# Nanobody mutations against an archaeal MoaD/ThiS family protein

Target sequence: MHTKIKVQLVGPIAHSTGLKTLEIELQKENAKLSDLLETLSNRLPQLRNHLIEWATKPGSFIVSVDGEVVRDAGKPLNGGETVLIAPVLVGGSVQEMRVRCLNCGGRIDVPAGASEVLCPSCGTGFLVSWVSPSQPKIRGVKR

Starting nanobody: QVQLQESGGGLVQAGGSLRLSCAASGNPSAHAAIGWYRQAPGKEREFVAAILGSRVTSYADSVKGRFTISRDNAKNTVYLQMNSLKPEDTAVYYCASNRQSYWGQGTQVTVSS

Here is the predicted structure of the unmutated complex.
Amino acid sequence: MHTKIKVQLVGPIAHSTGLKTLEIELQKENAKLSDLLETLSNRLPQLRNHLIEWATKPGSFIVSVDGEVVRDAGKPLNGGETVLIAPVLVGGSVQEMRVRCLNCGGRIDVPAGASEVLCPSCGTGFLVSWVSPSQPKIRGVKR
Amino acid sequence: QVQLQESGGGLVQAGGSLRLSCAASGNPSAHAAIGWYRQAPGKEREFVAAILGSRVTSYADSVKGRFTISRDNAKNTVYLQMNSLKPEDTAVYYCASNRQSYWGQGTQVTVSS
Repeated sequence: MHTKIKVQLVGPIAHSTGLKTLEIELQKENAKLSDLLETLSNRLPQLRNHLIEWATKPGSFIVSVDGEVVRDAGKPLNGGETVLIAPVLVGGSVQEMRVRCLNCGGRIDVPAGASEVLCPSCGTGFLVSWVSPSQPKIRGVKR
Repeated sequence: QVQLQESGGGLVQAGGSLRLSCAASGNPSAHAAIGWYRQAPGKEREFVAAILGSRVTSYADSVKGRFTISRDNAKNTVYLQMNSLKPEDTAVYYCASNRQSYWGQGTQVTVSS
């Protein structure tokens, strides 16, 4: 049984590998998230430490399966899922997902998947959409 | 329900070896990613080694080259082979799974000089 999974990489992970998306085919019955992560670690060695850290520590990275954040490396994969791997905020910032405030020009850190942000410098609120898992864009001012 | 059972601890002379086991029961995913941690009296619990899947491993610097983590998927068991043991390795050793959501009871390792 062939389990095909689309993988989306966000932020420094995408930058260090040169890949934002890839497709992984698992040649295993009863495939699990851990099988995918092991395959990714072998294919993209730059990810090895990040993926084992996620699997063994709370709060290191976000992994989601079809938009649902997952906390268990044993989650079953049936094929056709999209798996997102994104950094978690540590100390309140996400280094690769920043936008400029359209009011004051200050930097705004955008948490992965956020639909709104506030500029910490001027307080202006913005609506955010995601062109890709790694590319937030301001869509308007939150009134 | 997930249960983790450590075994293999004991008293050993410095320079000796021990093999710890972490057997998982209940949910088959319980051992998909296993970490070993240790805690000496009066100290914080510290990371020792981890395995993701069957071959992706990580080690604390203090144990690299002396400890080896491995897995037997047929037995749902993760092993920690500890060689060249030192008195400073004395601690209660714990295994944990599911991003530290499930912990074993711990097994005592005592290394005499």

The target's site spans helical residues between Ser34 and Thr56, plus loops at Lys57–Pro58 and Val70–Pro76. Numbering is sequential along each chain, without an antibody scheme. All structures and binding effects here are computed, not measured. Each trial mutates the nanobody's running best and is compared with it.

## CDR2 and the helical face

Q: What do Ser54 to Leu and Arg55 to Lys, both in CDR2, do?

A: Predicted affinity decreases. Both positions keep their backbone hydrogen bonds to the target's Glu38, but leucine cannot replace the bond from serine's hydroxyl. The binder's Ser29 also loses its bond to target Asp72.

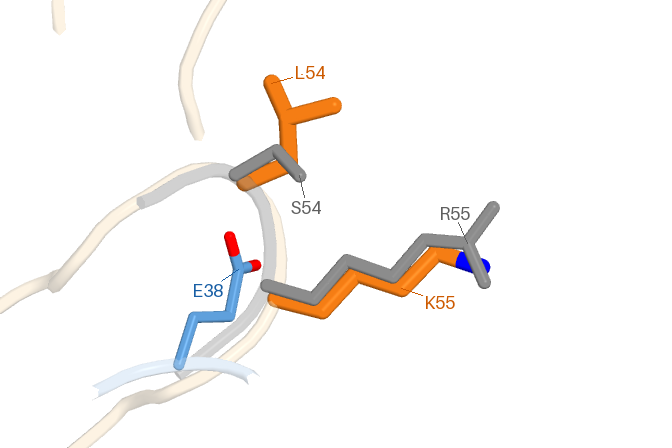
Ser54 to Leu and Arg55 to Lys near Glu38, with old side chains gray, new ones orange and target residues blue. These views use one predicted model apiece and draw its polar contacts as dashes; the text counts only contacts that most of the models share.

Q: How do Ala32 to Leu in CDR1, with Gly53 to Tyr and Ser58 to Ala in CDR2, fare?

A: Predicted affinity decreases sharply, and no reliable pose emerges. The original residues lie against the target's Ala73, Glu38 and Ile52, respectively. The added bulk at 32 or 53 may not fit.

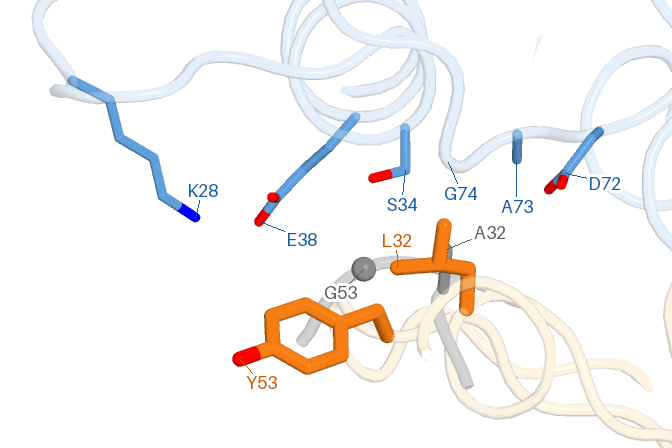
Ala32 to Leu and Gly53 to Tyr, with target Glu38 and Ala73.

Q: What about Ser54 to Gly, with Asn98 to Asp and Arg99 to Ser in CDR3?

A: There is a large decrease in predicted affinity, and the binder's placement becomes uncertain. Serine probably cannot match Arg99, which hydrogen-bonds to the backbone of target Trp54 and Lys57. Asp98 could also repel the target's Asp72.

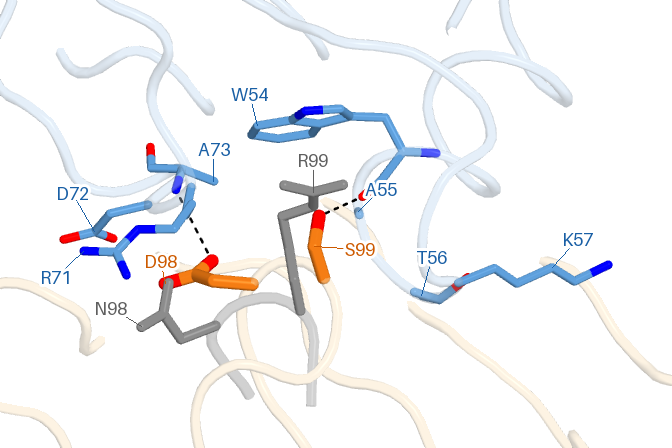
Asn98 to Asp and Arg99 to Ser, with target Trp54, Lys57 and Asp72.

Q: What follows from Ser29 to Tyr in CDR1, with Ala50 to Thr and Val56 to Tyr in CDR2?

A: Predicted affinity decreases steeply, leaving no dependable model. Val56 nestles among the target's Glu38, Ser41, Arg48 and Ile52, and Ala50 meets its Ile52 and Thr56. Larger side chains may crowd these spots.

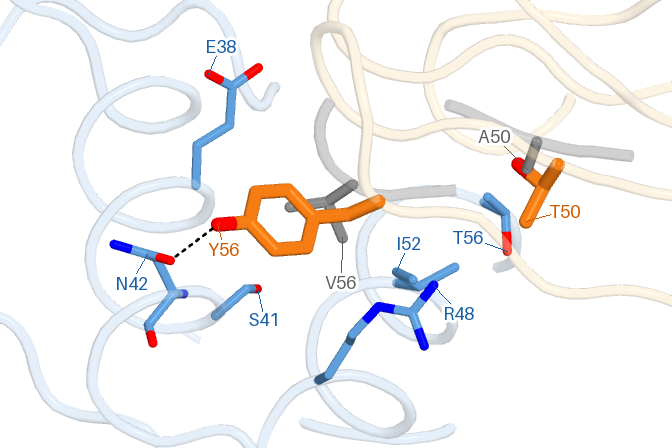
Ala50 to Thr and Val56 to Tyr, with target Glu38, Arg48, Ile52 and Thr56.

Q: What if Arg55 to Tyr accompanies Arg99 to Tyr?

A: The pair greatly decreases predicted affinity, and the pose is unresolved. Arg55 binds the target's Glu38 through its backbone, whereas Arg99 stretches across target Trp54, Pro58 and Arg71, a path a rigid ring may struggle to follow.

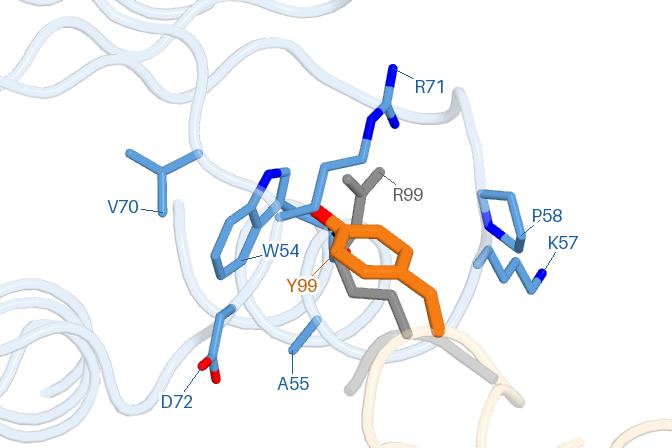
Arg99 to Tyr, with target Trp54, Pro58 and Arg71.

Q: How does the binder take Pro28 to Gln in CDR1 and Leu52 to Tyr in CDR2?

A: Predicted affinity decreases heavily, with no trustworthy pose. Pro28 has no lasting contact, but Leu52 sits against the target's Ser34, Leu37 and Ile52. This largely hydrophobic patch may suit leucine better than a broad ring.

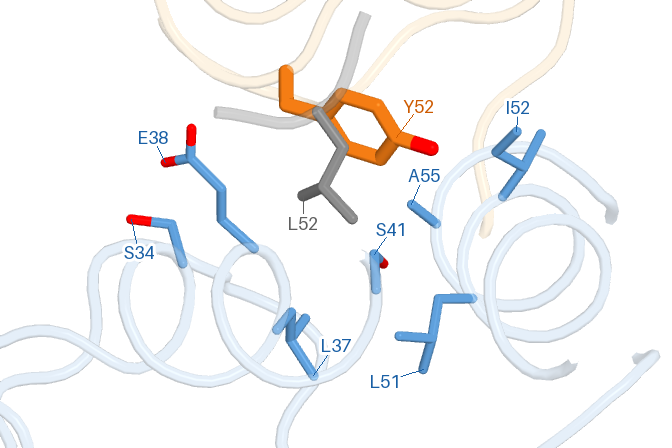
Leu52 to Tyr, with target Ser34, Leu37 and Ile52.

Q: And Pro28 to Thr with Gly53 to Lys?

A: A large decrease in predicted affinity follows, and the complex cannot be modelled reliably. Gly53 only grazes the target's Glu38. Although lysine could complement that charge, the loop may need glycine's small size or flexibility.

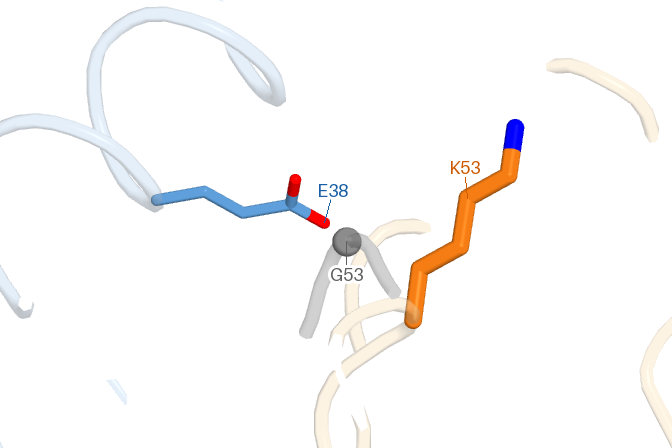
Gly53 to Lys, with target Glu38.

## CDR3 and the surface around Arg71

Q: What happens with Ser29 to Gln and Arg99 to Gln?

A: Predicted affinity increases, making this the running best. Gln29 gives up serine's bond to target Asp72 but touches Pro76 as well as Gly74. Gln99 keeps the bond to the target's Trp54 backbone and most of the packing, though not the Lys57 bond. Removing a positive charge beside target Lys57 and Arg71 may help, but neither mutation is tested alone.

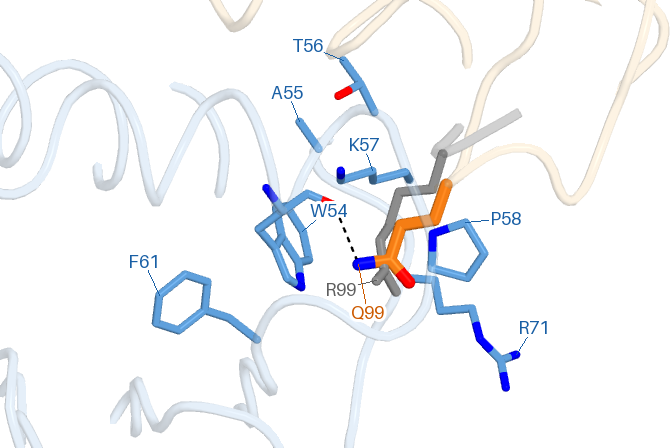
Arg99 to Gln, with target Trp54, Lys57, Pro58 and Arg71.

Q: What comes of Gln29 to Trp and Gln99 to Val?

A: Predicted affinity decreases greatly. The pose shifts, and Trp29 finds no stable contact. Val99, whose side chain cannot hydrogen-bond, leaves the target's Trp54 and rests against Asp72 instead.

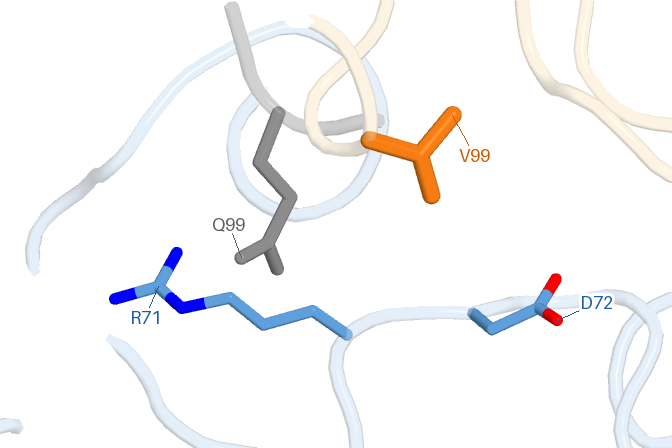
Gln99 to Val near target Arg71 and Asp72, with the old binder laid onto the new pose.

Q: How do Ala50 to Gly and Asn98 to Tyr compare?

A: They decrease predicted affinity by a wide margin, with no settled pose. Glycine removes the methyl group facing the target's Ile52 and Thr56, while tyrosine may be too large where Asn98 meets target Asp72.

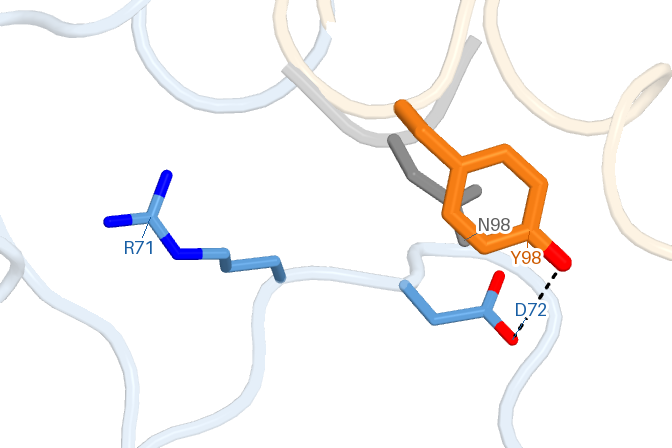
Asn98 to Tyr, with target Arg71 and Asp72.

Q: What about Ile51 to Pro and Ser58 to Asn in CDR2?

A: Predicted affinity decreases sharply, and the docking is uncertain. The binder's Ile51 brushes the target's Ile52, and Ser58 rests on it. Proline lacks a backbone NH and may disturb the strand supporting CDR2.

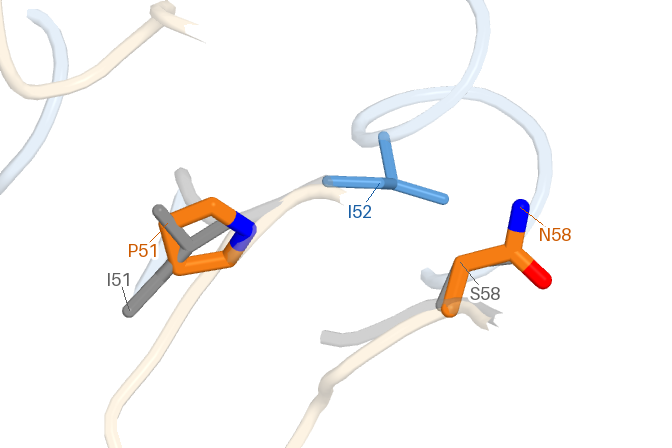
Ile51 to Pro and Ser58 to Asn near target Ile52, with the variant laid onto the earlier pose.

Q: What is the effect of Ser58 to Gly with Ser101 to Glu in CDR3?

A: Predicted affinity increases, and both mutations join the running best. Ser101 hardly reaches the target's Arg71, but the longer, negative Glu101 forms a salt bridge with it. That plausibly outweighs Gly58's lighter contact with target Ile52.

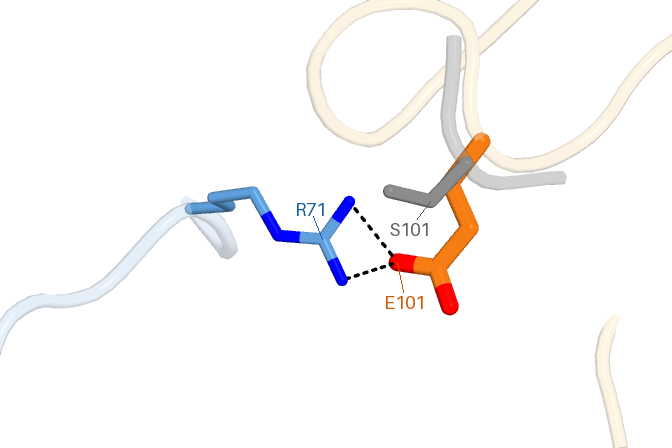
Ser101 to Glu, with target Arg71.

Q: What do Ala33 to Pro in CDR1, Thr57 to Asn in CDR2 and Gln99 to Leu do?

A: Together they strongly decrease predicted affinity, and no credible pose remains. Ala33 and Thr57 make only glancing contacts. Leucine lacks the amide that Gln99 offers the target's Trp54 backbone, and proline may distort CDR1.

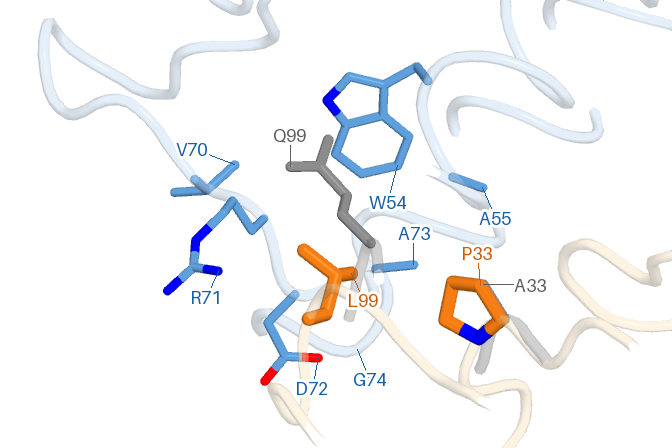
Ala33 to Pro and Gln99 to Leu near target Trp54, Ala55 and Ala73, with the variant laid onto the earlier pose.

Q: What if Leu52 to Phe comes with Glu101 to Ile?

A: The decrease in predicted affinity is large. Ile101 cannot form the salt bridge to the target's Arg71. Phe52 still touches target Leu37 but trades Ser34 and Leu51 for Glu38 and Ile52. Either change could be responsible.

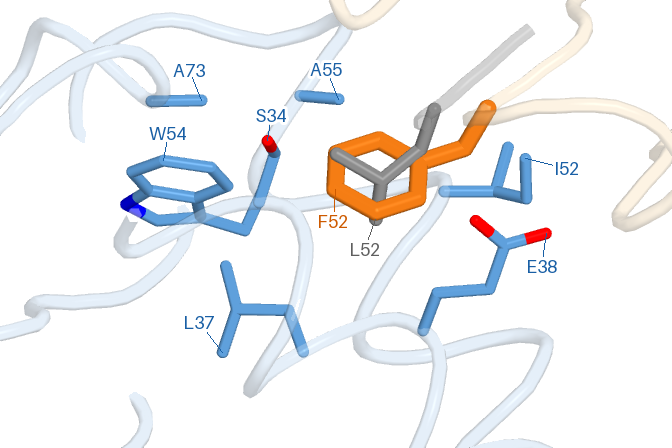
Leu52 to Phe, with target Ser34, Leu37, Glu38 and Ile52.

## CDR1 and the edges of the site

Q: How do Gln29 to Asn, Ala32 to Leu and, in CDR3, Gln100 to Trp fare?

A: Predicted affinity decreases substantially. Positions 29 and 32 lose their hold on the target's Gly74 and Ala73. Trp100 keeps a bond to the target's Thr56 backbone and leans on Pro58 instead of Lys57, which apparently does not compensate.

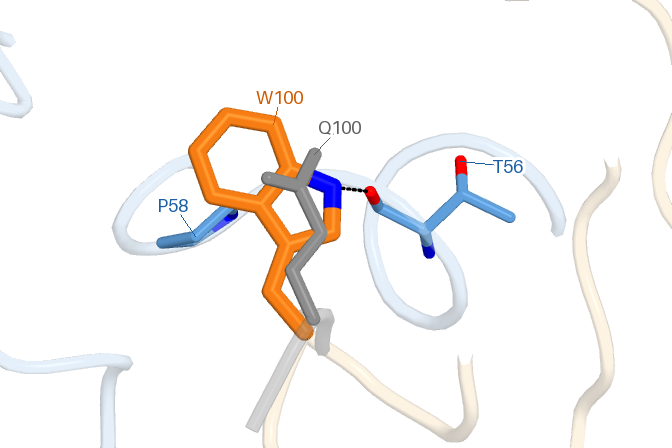
Gln100 to Trp near target Thr56 and Pro58, with the old binder laid onto the new pose.

Q: What follows from Thr57 to Ile and Gly58 to Ser?

A: Predicted affinity is essentially unchanged, so the running best stands. Ile57 gains a backbone hydrogen bond to the target's Arg48, and Ser58 regains its packing against target Ile52. These contacts do not explain the flat result.

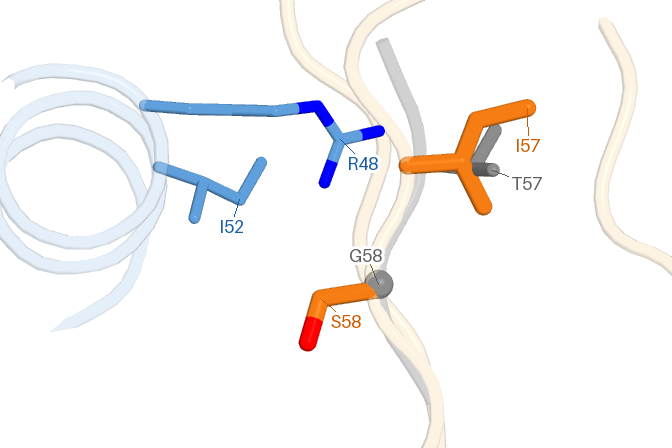
Thr57 to Ile and Gly58 to Ser near target Arg48 and Ile52, with the old binder laid onto the new pose.

Q: What about Pro28 to Leu, Ala30 to Leu and His31 to Phe, all in CDR1?

A: Predicted affinity increases, and all three carry forward. Leu30 presses against the target's Asp72, which alanine only skims, and Gln29 gains a hydrogen bond to it. Positions 28 and 31 still lack lasting contacts, so any contribution from them may come through loop shape.

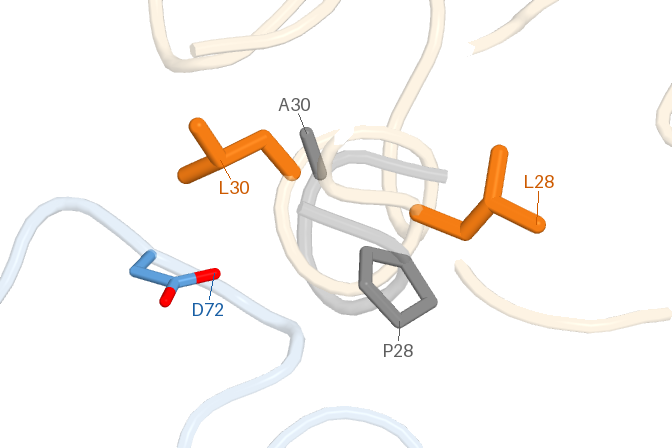
Pro28 to Leu and Ala30 to Leu, with target Asp72.

Q: What happens with Gln29 to Ile, Gly35 to Gln at CDR1's end and Thr57 to Tyr?

A: Predicted affinity decreases steeply, without a convincing pose. Isoleucine cannot supply Gln29's bond to the target's Asp72. Gly35 lies near target Thr56 and Thr57 near target Arg48, where the added bulk may also interfere.

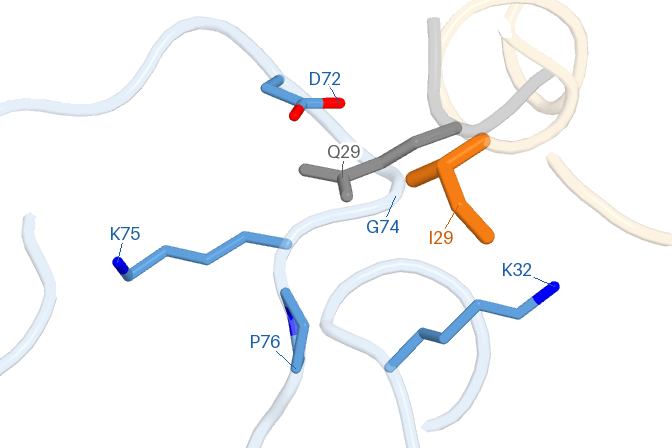
Gln29 to Ile near target Asp72 and Gly74, with the variant laid onto the earlier pose.

## The whole interface

The best design carries Pro28 to Leu, Ser29 to Gln, Ala30 to Leu, His31 to Phe, Ser58 to Gly, Arg99 to Gln and Ser101 to Glu. Its predicted affinity is far above the start's, and its interface is modelled with confidence.

Final nanobody: QVQLQESGGGLVQAGGSLRLSCAASGNLQLFAAIGWYRQAPGKEREFVAAILGSRVTGYADSVKGRFTISRDNAKNTVYLQMNSLKPEDTAVYYCASNQQEYWGQGTQVTVSS

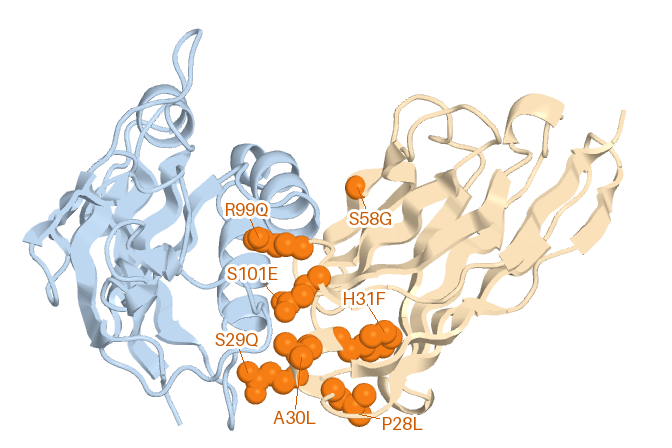
The final complex, with the target pale blue, the binder pale orange and side chains that differ from the start as orange spheres.

Because mutations are tested in groups, preferences at single positions are inferences. In CDR3, the predictions favor Gln99 bonding to the target's Trp54 backbone and an acidic Glu101 pairing with its Arg71. The binder's Gln100 and framework Tyr37 add bonds to the target's Thr56 backbone.

In CDR2, they favor compact hydrophobic side chains: Ala50 and Val56 against target Ile52, and Leu52 against target Leu37 and Leu51. The backbone at binder positions 54 and 55 holds the target's Glu38. In CDR1, they favor a long, polar Gln29 and a packing Leu30 at target Asp72, with a small Ala32 against target Ala73.

The predictions argue against aromatic rings at binder positions 29, 52 and 56, added bulk at 32 and 53, proline at 33 or 51, and hydrophobic replacements for Gln99 or Glu101.